Scientist: This site on an Hpt domain-containing protein from Rhizobacter mixes hydrophobic and charged side chains along its helices. How can a nanobody cover the greasy parts while satisfying the charges?

The target: MNFPKVTFDTRRALADFDGDADSIAKVLLAFLEDLDTGRTALEDAPARGRAAYAAVLHELANSLESIWCFDAGRRVREIERSCHGGEVLDTVLVQHEVTQLLEAAADGAREWLRQRFS

The starting nanobody, numbered sequentially: DVQLVESGGGLVQPGGSLRLSCAYSGSYSSLFSIDWYRQAPGKERELVAGILVSAAASADSTNYADSVKGRFTISRDSAKNTVYLQMNSLKPEDTAVYYCNANVIVNAELEQYWGQGTQVTVSS

Colleague: Every structure and outcome here is predicted, with no binding measured. Each mutant builds on the best design so far, the template.

Scientist: Do Ser54Thr, Ile105Leu and Leu110Lys favour complex formation?

Colleague: It is predicted to be strongly disfavoured. In the template, Ser54 hydrogen-bonds to target Asp107, while Ile105 and Leu110 in CDR3 cover target Leu29 and its neighbours. The mutant has no reliable pose. Burying lysine may be costly, but no edit is isolated.

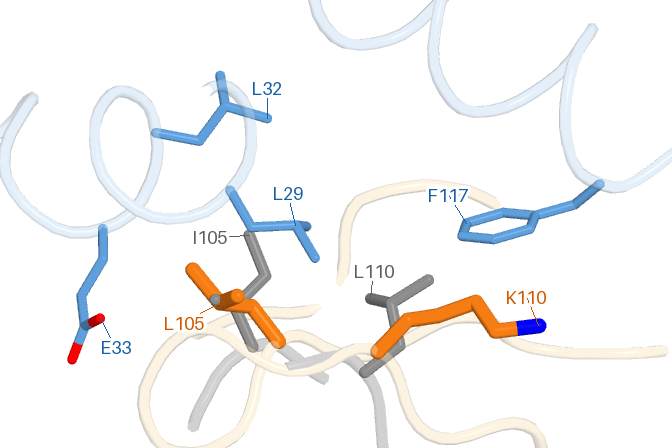
Ile105Leu and Leu110Lys near target Leu29 and Phe117, with old side chains gray, new ones orange and target residues blue. The close-ups each come from a single predicted structure, whose polar contacts are dashed; only those that persist from model to model count as bonds in the text.

Scientist: What would you expect from Leu31Trp, Ala55Asn and Asn107Ile?

Colleague: Expect much weaker binding. Binder Leu31 originally grazes target Arg110, and the Ala55 and Asn107 backbones bond to target Arg39 and Glu33. The mutant cannot be placed confidently, leaving the cause open.

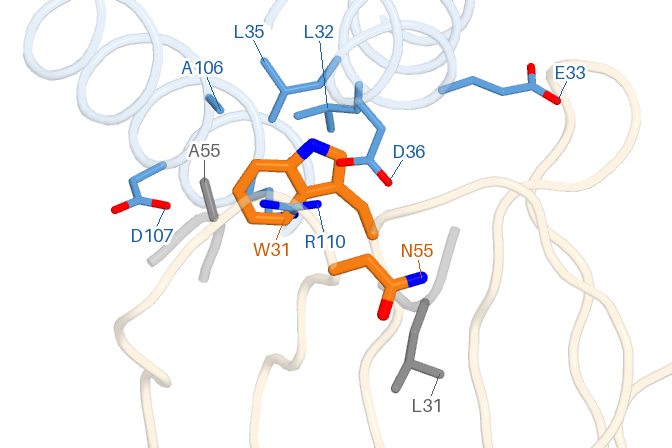
Leu31Trp and Ala55Asn overlaid on the earlier pose, near target Leu32, Asp107 and Arg110.

Scientist: Would Val53Ile with Ser54Asn and Ala108Gly bind better or worse?

Colleague: Far worse, by prediction. The original residues hydrogen-bond to target Arg110, Asp107 and Glu33, respectively. Glycine removes a methyl resting on target Ala30 and might loosen CDR3, though no dependable pose shows this.

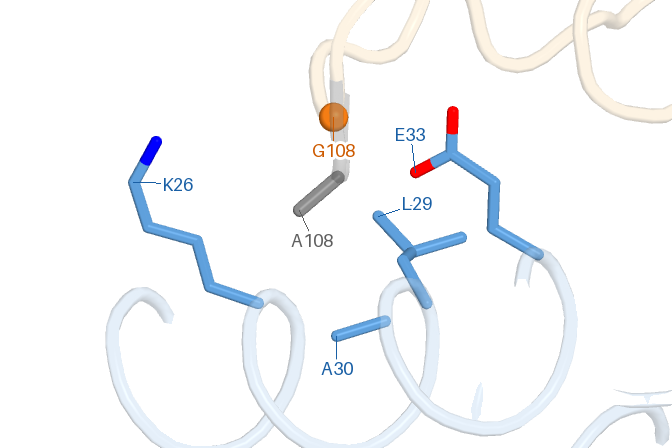
Ala108Gly overlaid on the earlier pose, near target Ala30 and Glu33.

Scientist: Rank Leu52Ala against the template.

Colleague: They look equivalent in the model, so leucine stays. It lies against target Arg110 and Arg114, whereas alanine only brushes Arg114. Binder Phe32 gains contact with that arginine, perhaps compensating.

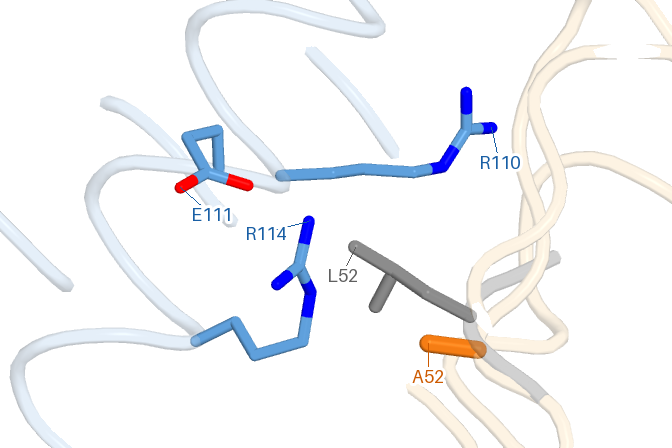
Leu52Ala beside target Arg110 and Arg114.

Scientist: Is binding enhanced by Leu52Tyr, Ala108Tyr and Leu110Ile?

Colleague: No, predicted binding is greatly diminished, and the pose is uncertain. Binder Ala108 sits against target Ala30, where tyrosine may not fit, but the other edits could also disturb packing.

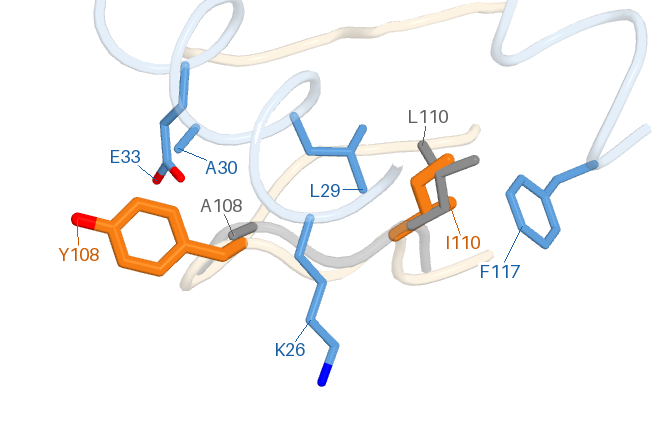
Ala108Tyr and Leu110Ile near target Leu29, Ala30 and Phe117.

Scientist: Does Ser30Asn favour or disfavour the complex?

Colleague: It is predicted to favour it, and becomes the template. Serine skims target Leu32 and Arg110, while asparagine settles against target Glu33, probably thanks to its longer reach.

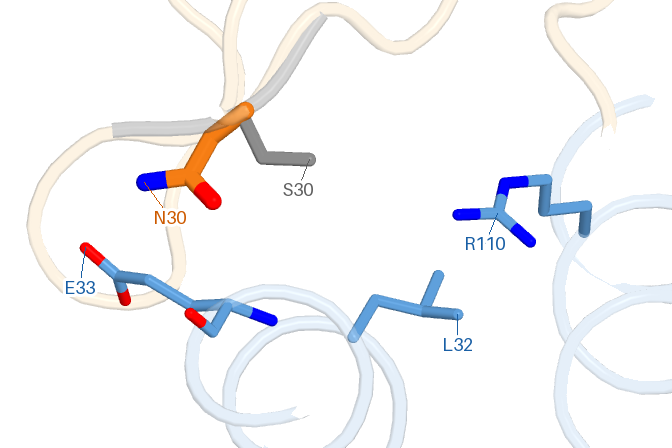
Ser30Asn among target Leu32, Glu33 and Arg110.

Scientist: What should I expect from Ser29Asp, Ala55Ser and Asn107Ala?

Colleague: Expect weaker binding, so the template stands. Binder Ser29 hardly meets target Asp36, and aspartate puts a like charge beside it, suggesting repulsion. Binder Ser55 loses the backbone bond to target Arg39 but adds a bond to target Asp107. Binder Ala107 keeps the backbone bond to target Glu33.

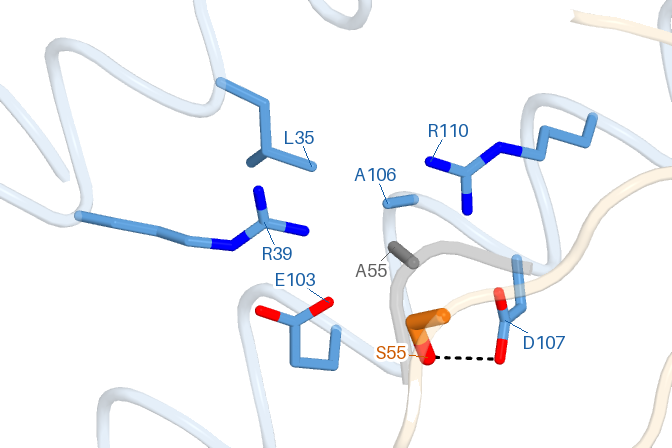
Ala55Ser near target Arg39, Glu103 and Asp107.

Scientist: I'm considering ordering Ile105Thr. Better or worse?

Colleague: Far worse in computed binding, with no trustworthy pose. Isoleucine nestles against target Leu29, Leu32 and Glu33. Smaller, polar threonine presumably covers those leucines poorly, and here a single edit accounts for the loss.

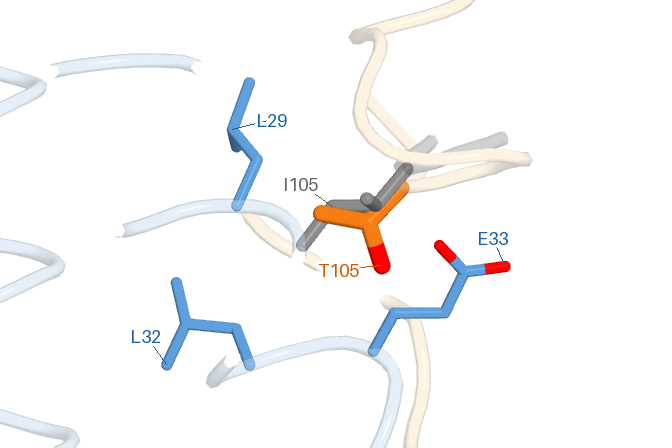
Ile105Thr beside target Leu29, Leu32 and Glu33.

Scientist: Which binds more strongly, the template or Ala56Arg with Ile105Tyr and Leu110Met?

Colleague: The template, by a wide predicted margin. Binder Ala56 has little contact to lose, but both CDR3 residues covering target Leu29 change shape. They may fit badly, although the mutant's placement is unresolved.

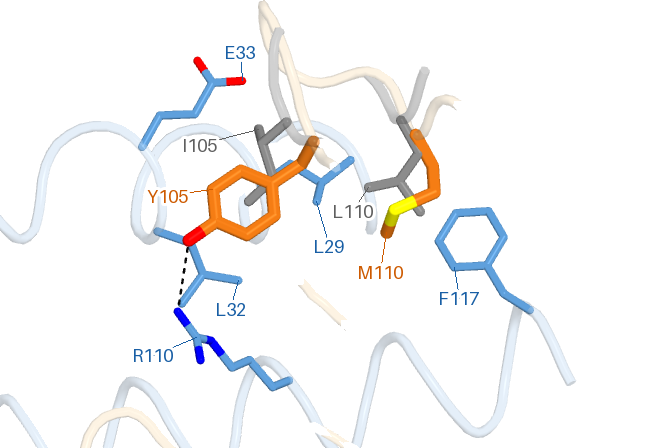
Ile105Tyr and Leu110Met near target Leu29, Leu32 and Phe117.

Scientist: Does Leu52Trp enhance binding?

Colleague: No, modelled binding is diminished. Tryptophan keeps leucine's packing against target Arg114 but not Arg110, and binder Phe32 loses target Leu32. The bulky ring may shift the loops, at a cost that new hydrogen bonds from CDR1 don't repay.

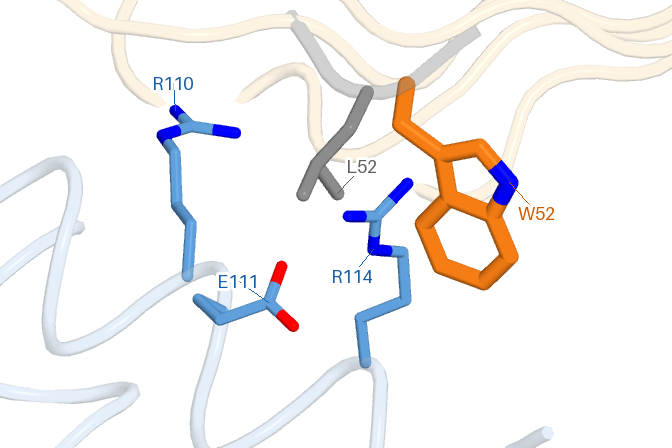
Leu52Trp beside target Arg110, Glu111 and Arg114.

Scientist: Is complex formation favoured by Ala55Asn, Ala56Leu and Ala57Pro?

Colleague: Favoured, the model says, and all three carry forward. Binder Asn55 trades backbone bonds to target Arg39 and Asp107 for a hydrogen bond to target Glu103. Where alanines made glancing contact, Leu56 and Pro57 reach target Phe3, with leucine also against Glu103. Extra buried surface plausibly helps. Ala55Asn also appeared in a losing mutant, so a group's result cannot judge each member.

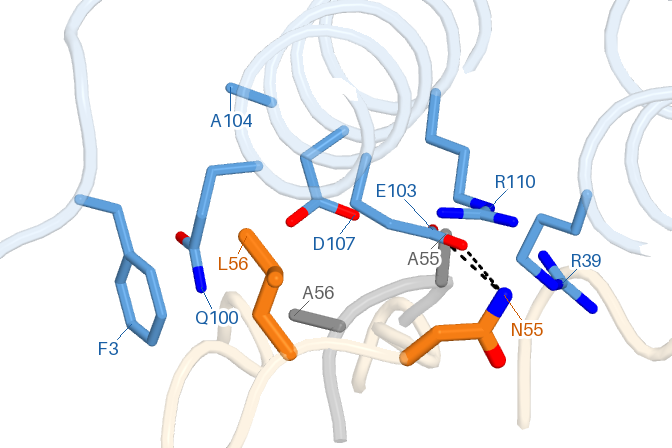
Ala55Asn and Ala56Leu near target Phe3, Arg39 and Glu103.

Scientist: What would you expect with Leu52Val, Val53Pro and Val104Lys?

Colleague: Expect stronger binding; this becomes the template. Binder Val52 still meets target Arg110 and Arg114, Pro53 gives up a backbone bond to that Arg110, and binder position 104 has no lasting contact either way. Target Arg114 loses its bonds to binder Ser61 but gains a hydrogen bond from Ser33 and a salt bridge from Asp35. A reshaped CDR2 may allow that exchange.

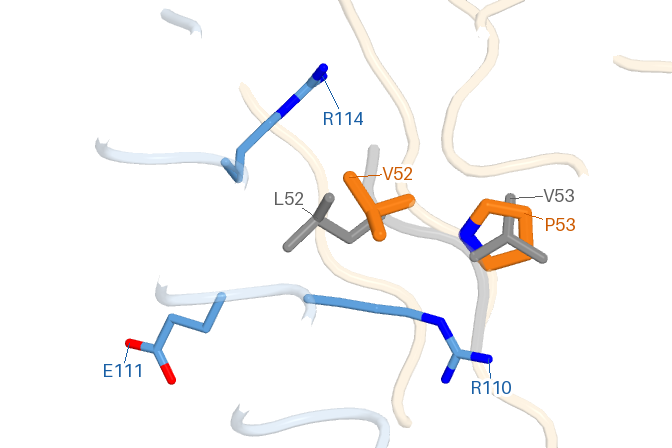
Leu52Val and Val53Pro beside target Arg110, Glu111 and Arg114.

Scientist: Would Ser33Gln bind better or worse?

Colleague: Worse; predicted binding drops. Serine's hydrogen bond to target Arg114 disappears, along with binder Asp35's salt bridge. Glutamine seems too long for this arrangement.

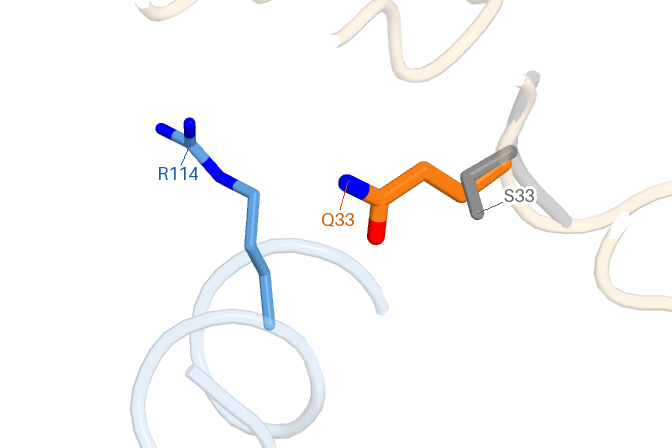
Ser33Gln beside target Arg114.

Scientist: Rank Gly50Ser with Ser54Leu and Asn107Thr against the template.

Colleague: The template is predicted to bind far more strongly. Binder Leu54 lies against target Asp107 without serine's hydrogen bond. Target Arg114 loses its faint contact with binder position 50 and its bonds to Ser33 and Asp35. Those polar losses probably outweigh new bonds elsewhere. Binder Thr107 retains the backbone bond to target Glu33.

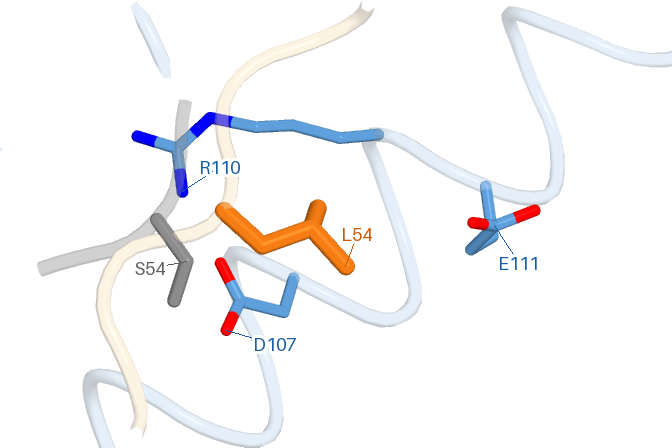
Ser54Leu near target Asp107, Arg110 and Glu111.

Scientist: Is binding enhanced by Leu56Ser?

Colleague: No, it is diminished in the prediction. Leucine rests on target Glu103 and Ala104, while serine finds no stable partner, and binder Ser33's bond to target Arg114 also goes. Nonpolar bulk apparently helps even beside a glutamate, whose stem offers carbon to cover.

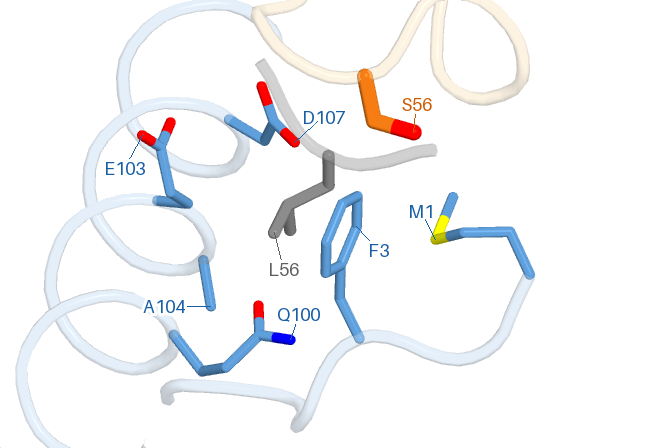
Leu56Ser near target Phe3, Glu103 and Ala104.

Scientist: Do Phe32Trp, Asn55Glu and Leu110Ile favour the complex?

Colleague: They are predicted to disfavour it heavily, and no convincing pose emerges. Glutamate could repel target Glu103, which asparagine bonds to. The other edits might upset packing around target Leu113 and Phe117.

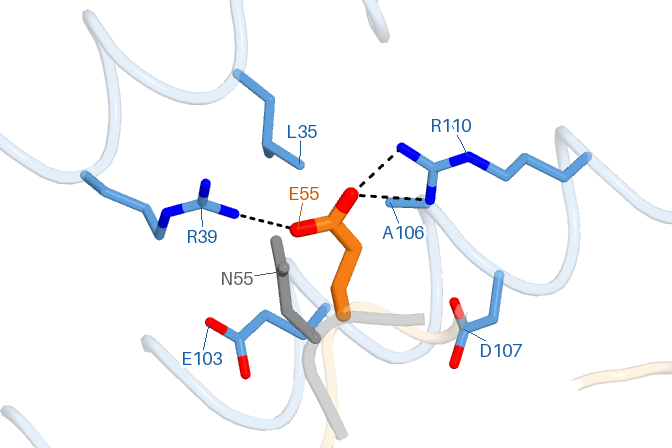
Asn55Glu near target Arg39, Glu103 and Asp107.

Scientist: Which design is best overall?

Colleague: The one carrying Ser30Asn, Leu52Val, Val53Pro, Ala55Asn, Ala56Leu, Ala57Pro and Val104Lys. Its interface is confidently modelled, and its predicted binding is far better than the start's.

Its sequence: DVQLVESGGGLVQPGGSLRLSCAYSGSYSNLFSIDWYRQAPGKERELVAGIVPSNLPSADSTNYADSVKGRFTISRDSAKNTVYLQMNSLKPEDTAVYYCNANKIVNAELEQYWGQGTQVTVSS

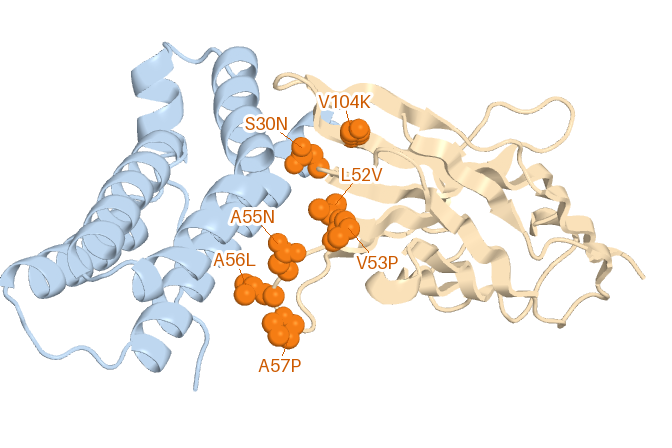
The final complex, with the target pale blue, the binder pale orange and side chains changed from the start as orange spheres.

Scientist: So what does this target want from a binder?

Colleague: The predictions favour hydrophobic cover from binder Phe32, Ile105 and Leu110 over target Leu29, Leu32, Leu113 and Phe117, plus binder Leu56 and Pro57 near target Ala104 and Phe3. Among these, single edits support only Ile105 and Leu56.

For the charges, they favour mostly short polar partners: binder Ser33 and Asp35 for target Arg114, Ser54 for target Asp107, Asn55 for target Glu103, and Asn30 with the CDR3 backbone for target Glu33. Binder Glu109 pairs with target Lys26, though no mutant tests it.

On the binder, they argue against tryptophan at 52, glutamine at 33, small polar residues at 56 or 105 and, less certainly, acids facing the target's acids.